A nanobody against a cyanobacterial peptidase-domain protein

This site presents exposed strand backbone, hydrophobic side chains and charges of both signs close together. A binder must cover the nonpolar surface while finding partners for the polar groups it takes out of water. The target is a peptidase S24/S26A/S26B/S26C domain-containing protein from Cyanobacteriota, possibly just one domain of it, and the binder is a 125-residue nanobody.

Target sequence: MKIKALNIKAGDRIVAYCNNKMQICTVKRILETNQSNVTLSVFTSEHYRSSVLRIIRFQWDALVDLAS

Starting nanobody: EVQLVESGGGVVQPGRSLRLSCAASGFTFSSFDMHWVRQAPGKGLEWIGNINTGGTTYYNPSLKSLVTISRDDSTNTLYLQMNSLRAEDTAIYYCARALVKRGPYGQLDFRLDSWGKGTLVTVSS

This is the structural model for those sequences.
């Protein structure tokens, strides 16, 4: 299922580009939403519960695959 | 060698303003997006915001009205202006350099690959 990036919520599992590959990322927090962009902090399977901050950004209307 | 050195921290009273600086060396500062992140005692990392190479800024919505990020590429310096400080703003403040990777459909991946040691800001009466 695809959703617009502006509709992503904390806790969603999405398929996104991170660490040089498309992979499942769990949305930790919505950092910013504006008319142009949605900025998220995420966990990946490799960094779950890590203190490492991983930030990704989509255009607000990008179609993003939900993993579950 | 990449070095980032934050300064300007200290003890301040609630309601006051404080400007932090981050001196960068060992890389072409003007070619990198720069971020501010903080960590309150006993808490996880909190993203404050970033400024890209074109000068566009992005902010954590919970902090947007309290902070301003700027950069001076001629002096290789990143700045964080904080206003109306509250006790909850007590934290170690870090600057970080981002490697930006572009994924499909223009999606961006920001890896904060180099961090300063941080500067402590304590807000107390």
């Amino acid at each position: 299922m695809k959703i617009k990036a502006l509709n992503i919520k904390a806790g969603d599992r999405i398929v996104a580009y991170c660490n040089n590959k498309m992979q499942i990322c769990t949305v930790k927090r919505i950092l910013e939403t504006n008319q142009s962009n949605v900025t998220l902090s995420v966990f990946t399977s490799e960094h779950y519960r890590s203190s490492v901050l991983r930030i990704i950004r989509f255009q607000w209307d990008a179609l993003v695959d939900l993993a579950s | 060698e990449v070095q980032l050195v934050e300064s300007g921290g200290g003890v301040v009273q609630p309601g006051r303003s404080l400007r932090l600086s981050c001196a960068a060396s060992g890389f072409t500062f003007s070619s990198f997006d720069m971020h501010w992140v903080r960590q309150a005692p006993g808490k996880g990392l909190e993203w404050i915001g970033n400024i890209n190479t074109g000068g566009t800024t992005y902010y954590n919505p919970s902090l947007k009205s309290l902070v301003t990020i700027s950069r001076d590429d001629s002096t290789n310096t990143l700045y964080l202006q904080m206003n109306s400080l509250r006790a909850e703003d007590t934290a170690i403040y870090y600057c970080a350099r981002a490697l930006v990777k572009r994924g499909p459909y223009g999606q961006l991946d920001f890896r904060l690959d180099s961090w300063g040691k941080g500067t402590l800001v304590t807000v107390s009466s």

Every structure and every effect on binding described here is computed, and none is measured. Residues are numbered sequentially along each chain. Each mutant is made from the incumbent, the best nanobody so far, and replaces it only if it ranks higher.

1. Problem. The binder's Asp109, in CDR3, rests against target Cys18, hydrogen-bonds to the backbone of target Asn19 and forms a salt bridge with target Arg54. Briefly, what does aspartate 109 to glutamine do to predicted binding? Solution. It impairs it, and the mutant cannot be placed reliably. Glutamine is longer and neutral, so it probably gives up the salt bridge and misplaces the hydrogen bond.

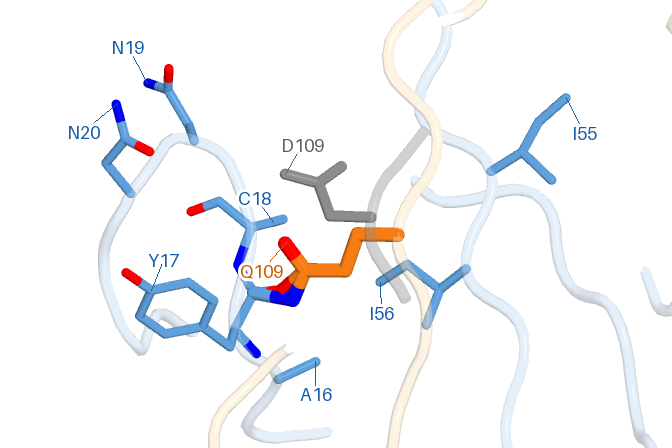
Aspartate 109 to glutamine near target Cys18 and Asn19, with the old side chain gray, the new one orange and target residues blue. Only one of the repeated predictions is pictured each time, with dashes for its possible hydrogen bonds; the text goes by what most predictions agree on, which may be fewer bonds.

2. Problem. The binder's Phe110, in CDR3, makes a backbone-to-backbone hydrogen bond with target Ile55 and lies against target Ile55 and Arg57. Is phenylalanine 110 to proline predicted to improve on the incumbent? Solution. No, it is a step backward, with no dependable pose. Proline lacks both the aromatic ring and a backbone NH, so packing and strand pairing may both suffer.

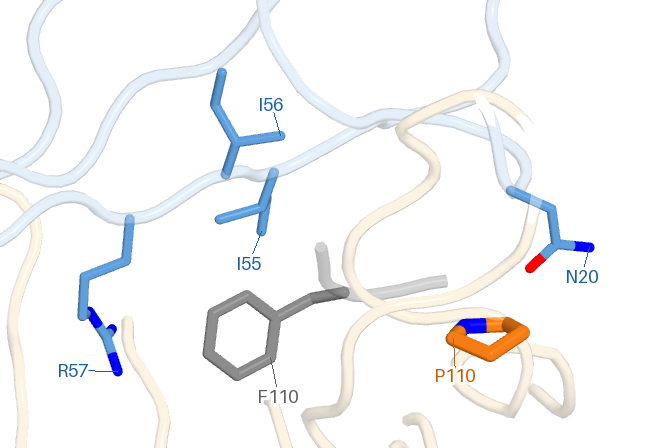
Phenylalanine 110 to proline, laid onto the earlier design's pose beside target Ile55 and Arg57.

3. Problem. Evaluate the effect on affinity of aspartate 109 to isoleucine, which puts a hydrophobic group where the binder meets target Cys18, Asn19 and Arg54. Solution. Predicted affinity decreases, and the binding geometry becomes uncertain. Isoleucine's side chain can form neither a hydrogen bond nor a salt bridge, and nonpolar contact apparently does not compensate.

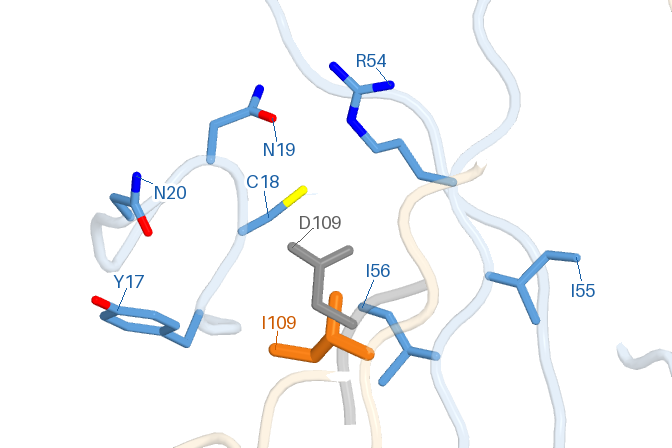
Aspartate 109 to isoleucine among target Cys18, Asn19 and Arg54.

4. Problem. Phenylalanine 110 to arginine replaces the ring lying on target Ile55 and Arg57 with a flexible cation. What happens to binding? Solution. It is predicted to weaken, and no convincing complex emerges. Arginine is probably a poor cover for target Ile55 and may be repelled by target Arg57.

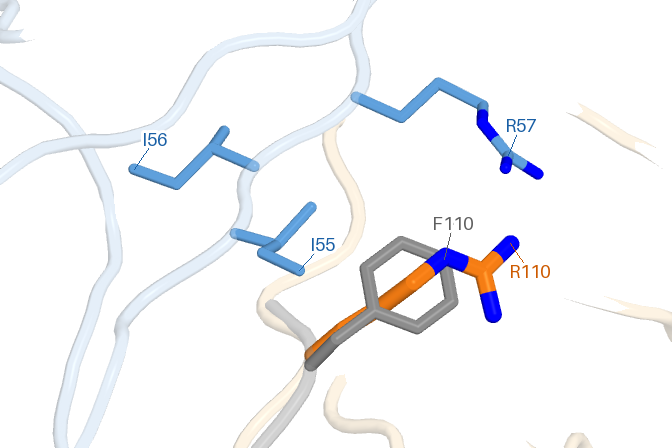
Phenylalanine 110 to arginine beside target Ile55, Ile56 and Arg57.

5. Problem. The binder's Arg111, in CDR3, hydrogen-bonds to target Asn19 and sits near target Arg54. Is arginine 111 to asparagine predicted to be an improvement? Solution. Yes, and this mutant becomes the incumbent. Asn111 loses the hydrogen bond but settles against target Arg54. Relieving the repulsion between two positive charges is likely worth more than the lost bond.

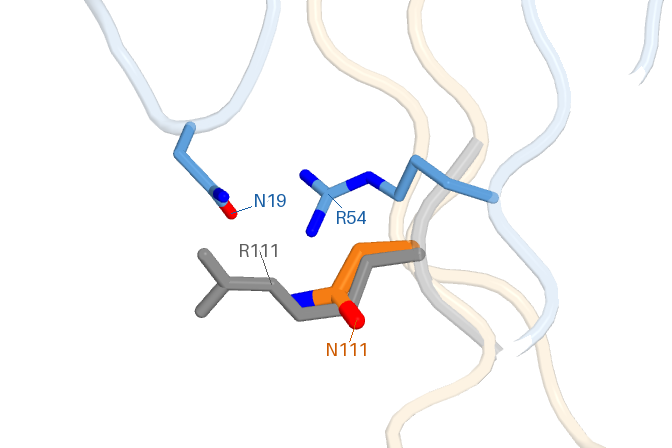
Arginine 111 to asparagine with target Asn19 and Arg54.

6. Problem. The binder's His35, in CDR1, only grazes target Ile55. Evaluate the effect of histidine 35 to tyrosine on affinity. Solution. Predicted affinity falls sharply, and the nanobody has no well-defined placement. So slight an original contact explains little, though the larger ring may crowd neighbouring binder residues.

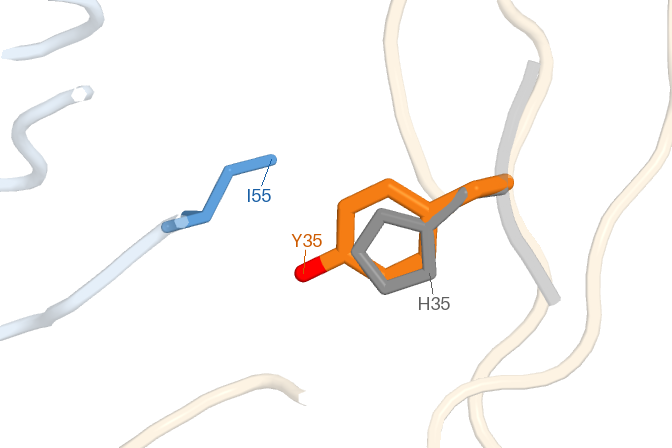
Histidine 35 to tyrosine near target Ile55.

7. Problem. Phenylalanine 110 to tyrosine adds a hydroxyl to the ring that meets target Ile55 and Arg57. In brief, how does predicted binding respond? Solution. It is badly impaired, leaving no trustworthy pose. The hydroxyl may lack room or be buried without a partner. Along with the proline and arginine mutants, this suggests a need for a wholly nonpolar ring.

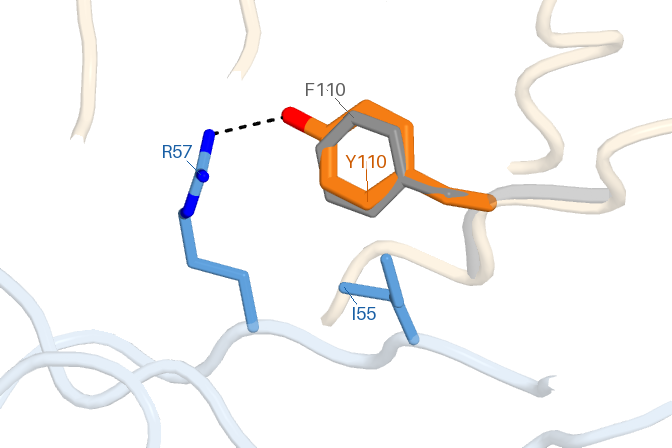
Phenylalanine 110 to tyrosine beside target Ile55 and Arg57.

8. Problem. The binder's Gln107, in CDR3, hydrogen-bonds to the backbone of target Tyr17 and nestles against target Tyr17 and Phe58. Is glutamine 107 to tryptophan expected to outrank the incumbent? Solution. No, it is a long step backward, and its contacts cannot be assigned reliably. Despite the aromatic neighbours, a bulky indole probably cannot reach the backbone as the slender amide does.

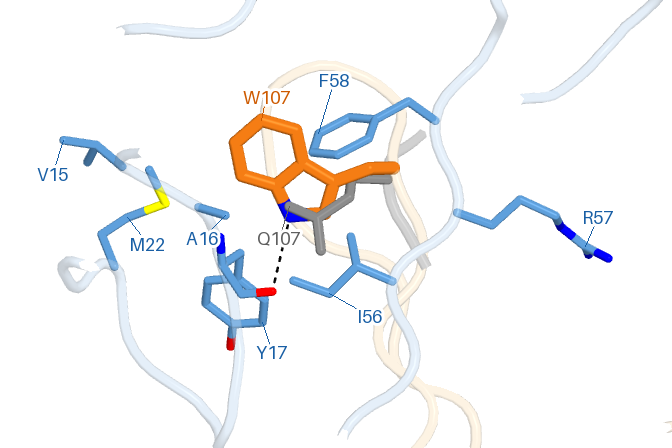
Glutamine 107 to tryptophan near target Tyr17 and Phe58.

9. Problem. Aspartate 109 to glutamate lengthens the acid that engages target Cys18, Asn19 and Arg54. Evaluate the effect on affinity. Solution. Computed affinity decreases greatly, with no settled binding mode. Because the charge is unchanged, reach seems to matter: one extra methylene may push the carboxylate past its partners.

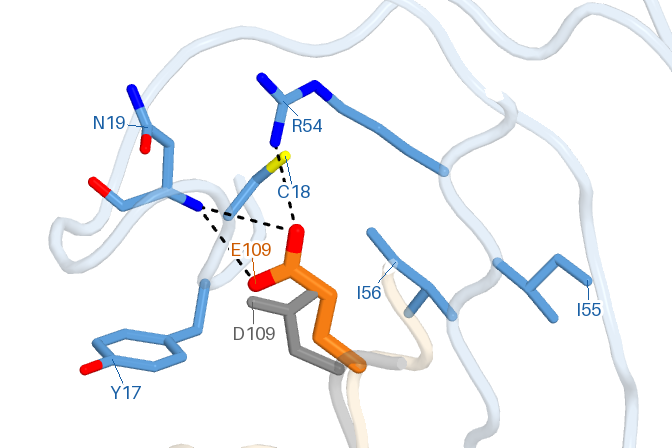
Aspartate 109 to glutamate among target Cys18, Asn19 and Arg54.

10. Problem. Aspartate 109 to proline places a rigid ring at the same contact with target Cys18, Asn19 and Arg54. What does it do to modelled binding? Solution. It impairs it severely, and the pose is unresolved. Proline removes the carboxylate and may also distort the chain between binder Leu108 and Phe110, both of which pair with the target's backbone.

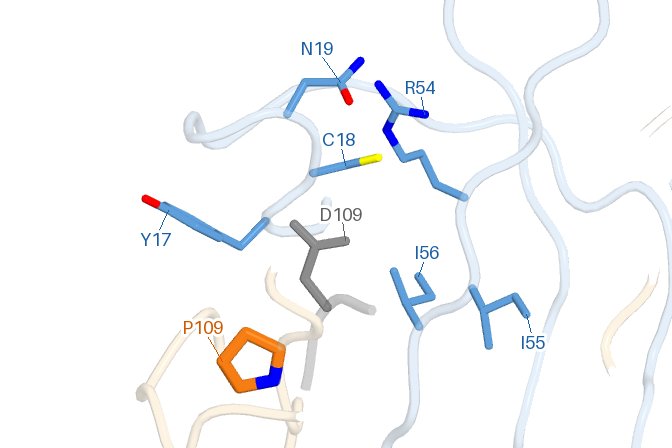
Aspartate 109 to proline near target Cys18, Asn19 and Arg54.

11. Problem. The binder's Tyr59, in CDR2, makes only glancing contact with target Leu31 and Glu32. Is tyrosine 59 to valine predicted to improve on the incumbent? Solution. Yes, and it is carried forward alongside Asn111. Val59 merely brushes target Glu32, but the binder's framework Trp47 now leans on that glutamate. The benefit may be indirect, with a smaller, strand-favoring residue letting its neighbours sit better.

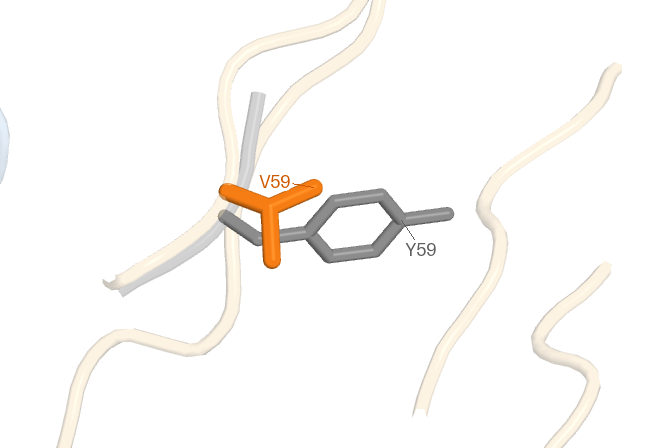
Tyrosine 59 to valine, with no target residue close enough to be drawn.

12. Problem. The binder's Gly103, in CDR3, lightly touches target Tyr17. Evaluate how glycine 103 to aspartate affects affinity. Solution. Predicted affinity drops steeply, and no reliable arrangement is found. The faint contact does not account for this. The loop may need glycine's backbone freedom, or may have no space for a side chain.

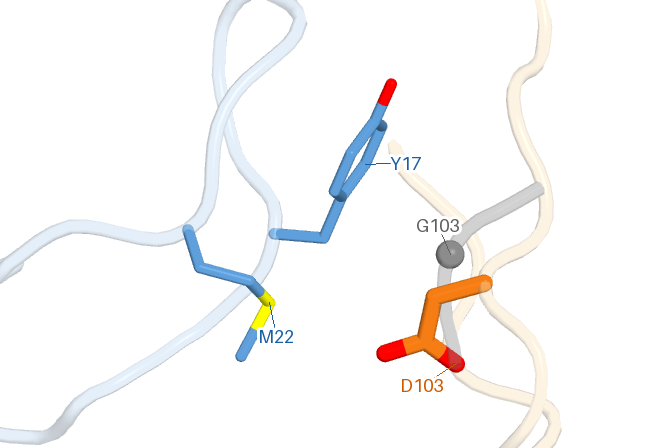
Glycine 103 to aspartate near target Tyr17 and Met22.

13. Problem. The binder's Leu108, in CDR3, shares a main-chain hydrogen bond with target Arg57. Briefly, what does leucine 108 to glutamate do to predicted binding? Solution. It impairs it. The hydrogen bond survives and binder Asp109 gains contact with target Ile56, so the contacts do not explain the loss. Glutamate makes no salt bridge with target Arg57, and perhaps leucine helps support the loop.

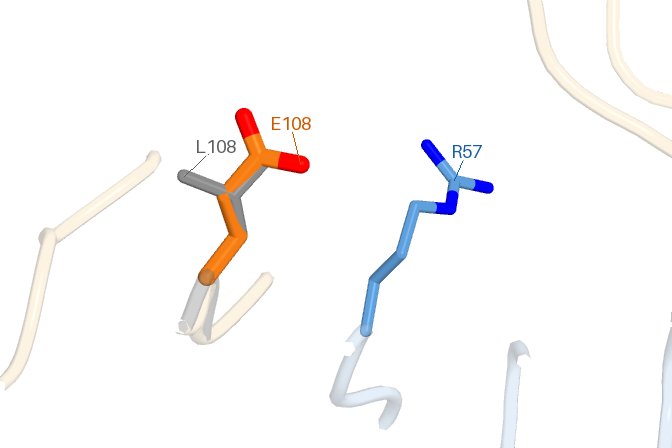
Leucine 108 to glutamate beside target Arg57.

14. Problem. The binder's Asn50, in CDR2, hydrogen-bonds to target Arg57. Is asparagine 50 to glycine predicted to be an improvement? Solution. No, it is a large setback, and the docking is uncertain. Removing the side chain presumably deprives the target's arginine of a partner and may loosen the binder's strand.

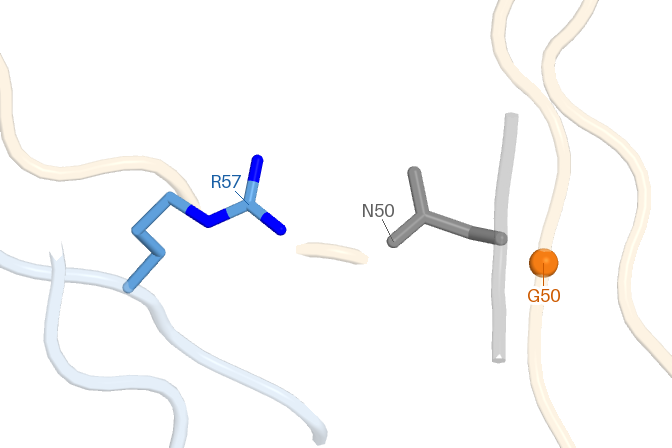
Asparagine 50 to glycine beside target Arg57.

15. Problem. The binder's Tyr58, in CDR2, lies against target Asn37 and Arg57. Evaluate the effect of tyrosine 58 to glutamate on affinity. Solution. Expected affinity decreases greatly. Glu58 forms a salt bridge with target Arg57, binder Leu108 gains packing with that arginine, and binder Asn111 hydrogen-bonds to target Arg54. However, Glu58 also approaches the negative target Glu32, binder Trp47 loses its packing there, and binder Asn50 loses its bond to target Arg57. Repulsion, the missing ring and these losses probably outweigh the gains.

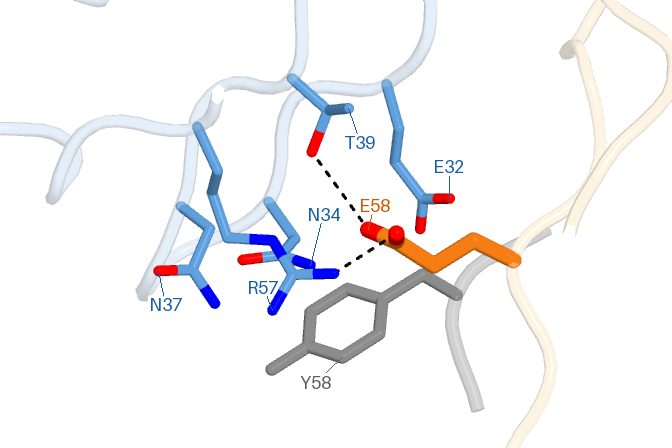
Tyrosine 58 to glutamate among target Glu32, Asn37 and Arg57.

16. Problem. This mutant combines tyrosine 58 to tryptophan with asparagine 111 to aspartate. Tyr58 contacts target Asn37 and Arg57, while Asn111 contacts target Arg54. Is the pair predicted to improve on the incumbent? Solution. Yes, and both mutations are kept. Trp58 hydrogen-bonds to target Asn37 and rests on target Arg57, and Asp111 stays against target Arg54 without a salt bridge. The broad indole may suit one arginine and the negative charge the other, but neither mutation can be credited alone.

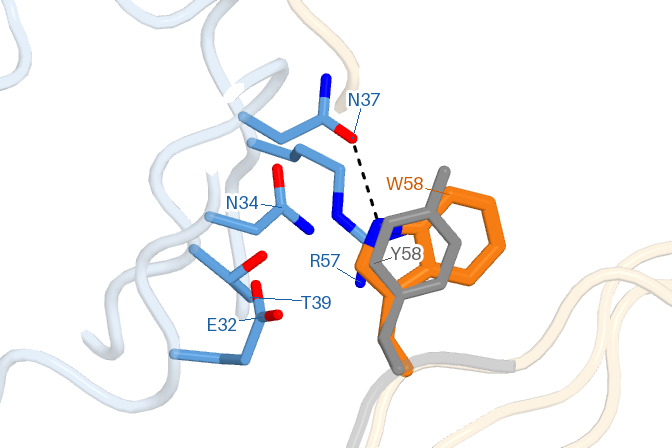
Tyrosine 58 to tryptophan among target Glu32, Asn37 and Arg57.

17. Problem. Glycine 103 to histidine adds a ring where the binder skims target Tyr17. What happens to predicted binding? Solution. It is strongly impaired, with no credible pose. Histidine and aspartate differ chemically yet fare alike, which points to a constraint of space or backbone shape.

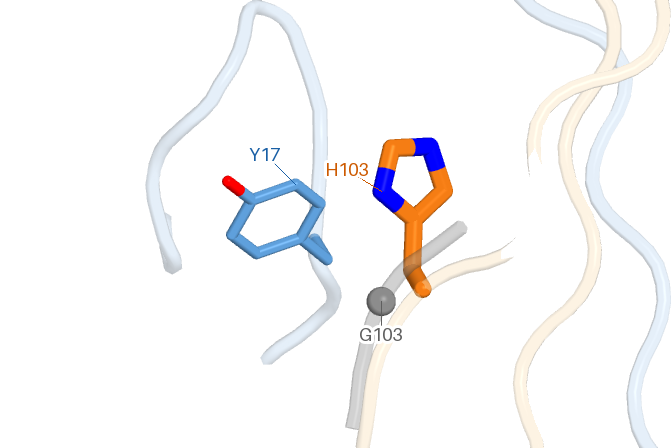
Glycine 103 to histidine near target Tyr17.

18. Problem. Aspartate 109 to methionine swaps the acid contacting target Cys18, Asn19 and Arg54 for a flexible nonpolar chain. Is an improvement predicted? Solution. No, the mutant falls far behind and cannot be positioned with confidence. Flexibility seems no substitute for a short carboxylate and its polar bonds.

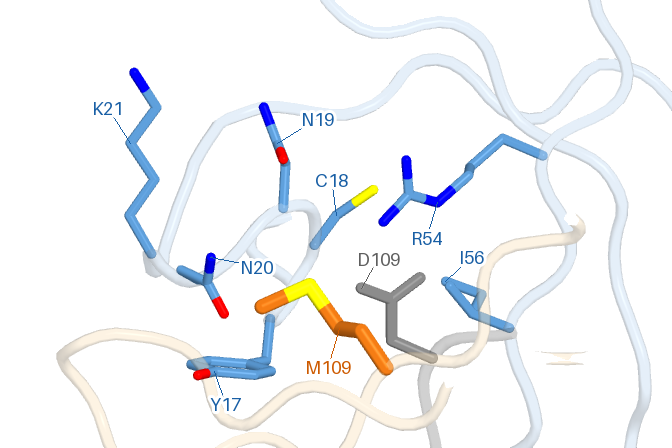
Aspartate 109 to methionine, laid onto the earlier design's pose near target Cys18, Asn19 and Arg54.

19. Problem. The binder's Asp111 rests against target Arg54. Evaluate the effect of aspartate 111 to proline on affinity. Solution. Predicted affinity decreases greatly. Pro111 scarcely reaches target Arg54, although binder Asp109 picks up contact with target Ile56. Proline removes a polar neighbour of the arginine and may strain the backbone beside binder Phe110.

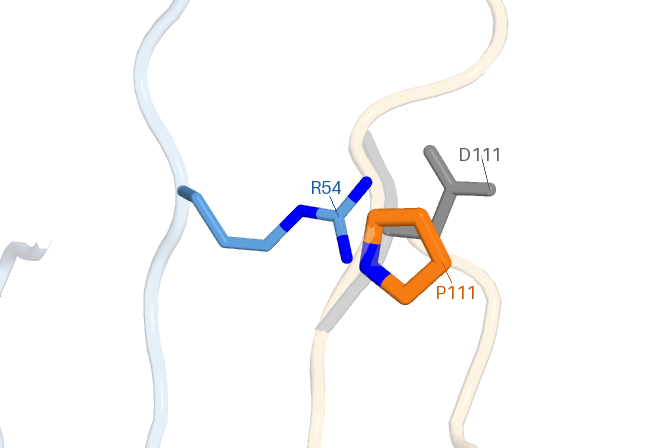
Aspartate 111 to proline beside target Arg54.

The best design of the series is mutant 16, which has a confidently modelled interface and is predicted to bind far better than the start. Its net mutations are tyrosine 58 to tryptophan, tyrosine 59 to valine and arginine 111 to aspartate.

Final nanobody: EVQLVESGGGVVQPGRSLRLSCAASGFTFSSFDMHWVRQAPGKGLEWIGNINTGGTTWVNPSLKSLVTISRDDSTNTLYLQMNSLRAEDTAIYYCARALVKRGPYGQLDFDLDSWGKGTLVTVSS

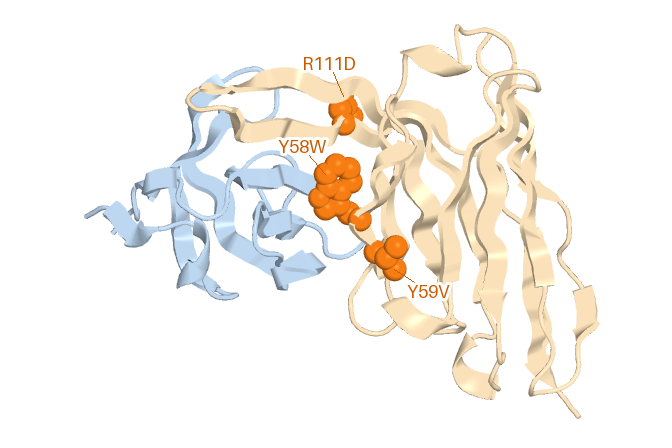
The whole final complex, with the target pale blue, the binder pale orange and the side chains that differ from the start as orange spheres.

The predictions favor a binder whose CDR3 pairs with the target's strand, joining the backbones of binder Leu108 and Phe110 to target Arg57 and Ile55. In this loop they prefer glycine at 103, a slim amide at 107, leucine over glutamate at 108, a short acid at 109 and a nonpolar aromatic ring at 110. Position 111, beside target Arg54, does best with a small polar residue, neutral or acidic.

Outside CDR3, they favor a hydrogen-bond partner for target Arg57 at binder position 50, an aromatic ring at 58 and valine over tyrosine at 59. The modelled interface also uses the framework, with binder Val37 on target Leu53 and binder Trp47 on target Leu31 and Ile55, although no mutant tests these positions. The predictions disfavor like charges beside target Arg54, Arg57 or Glu32, proline at binder positions 109 to 111, and added bulk at 35, 103, 107, 109 or 110, where even one extra methylene or hydroxyl can be costly.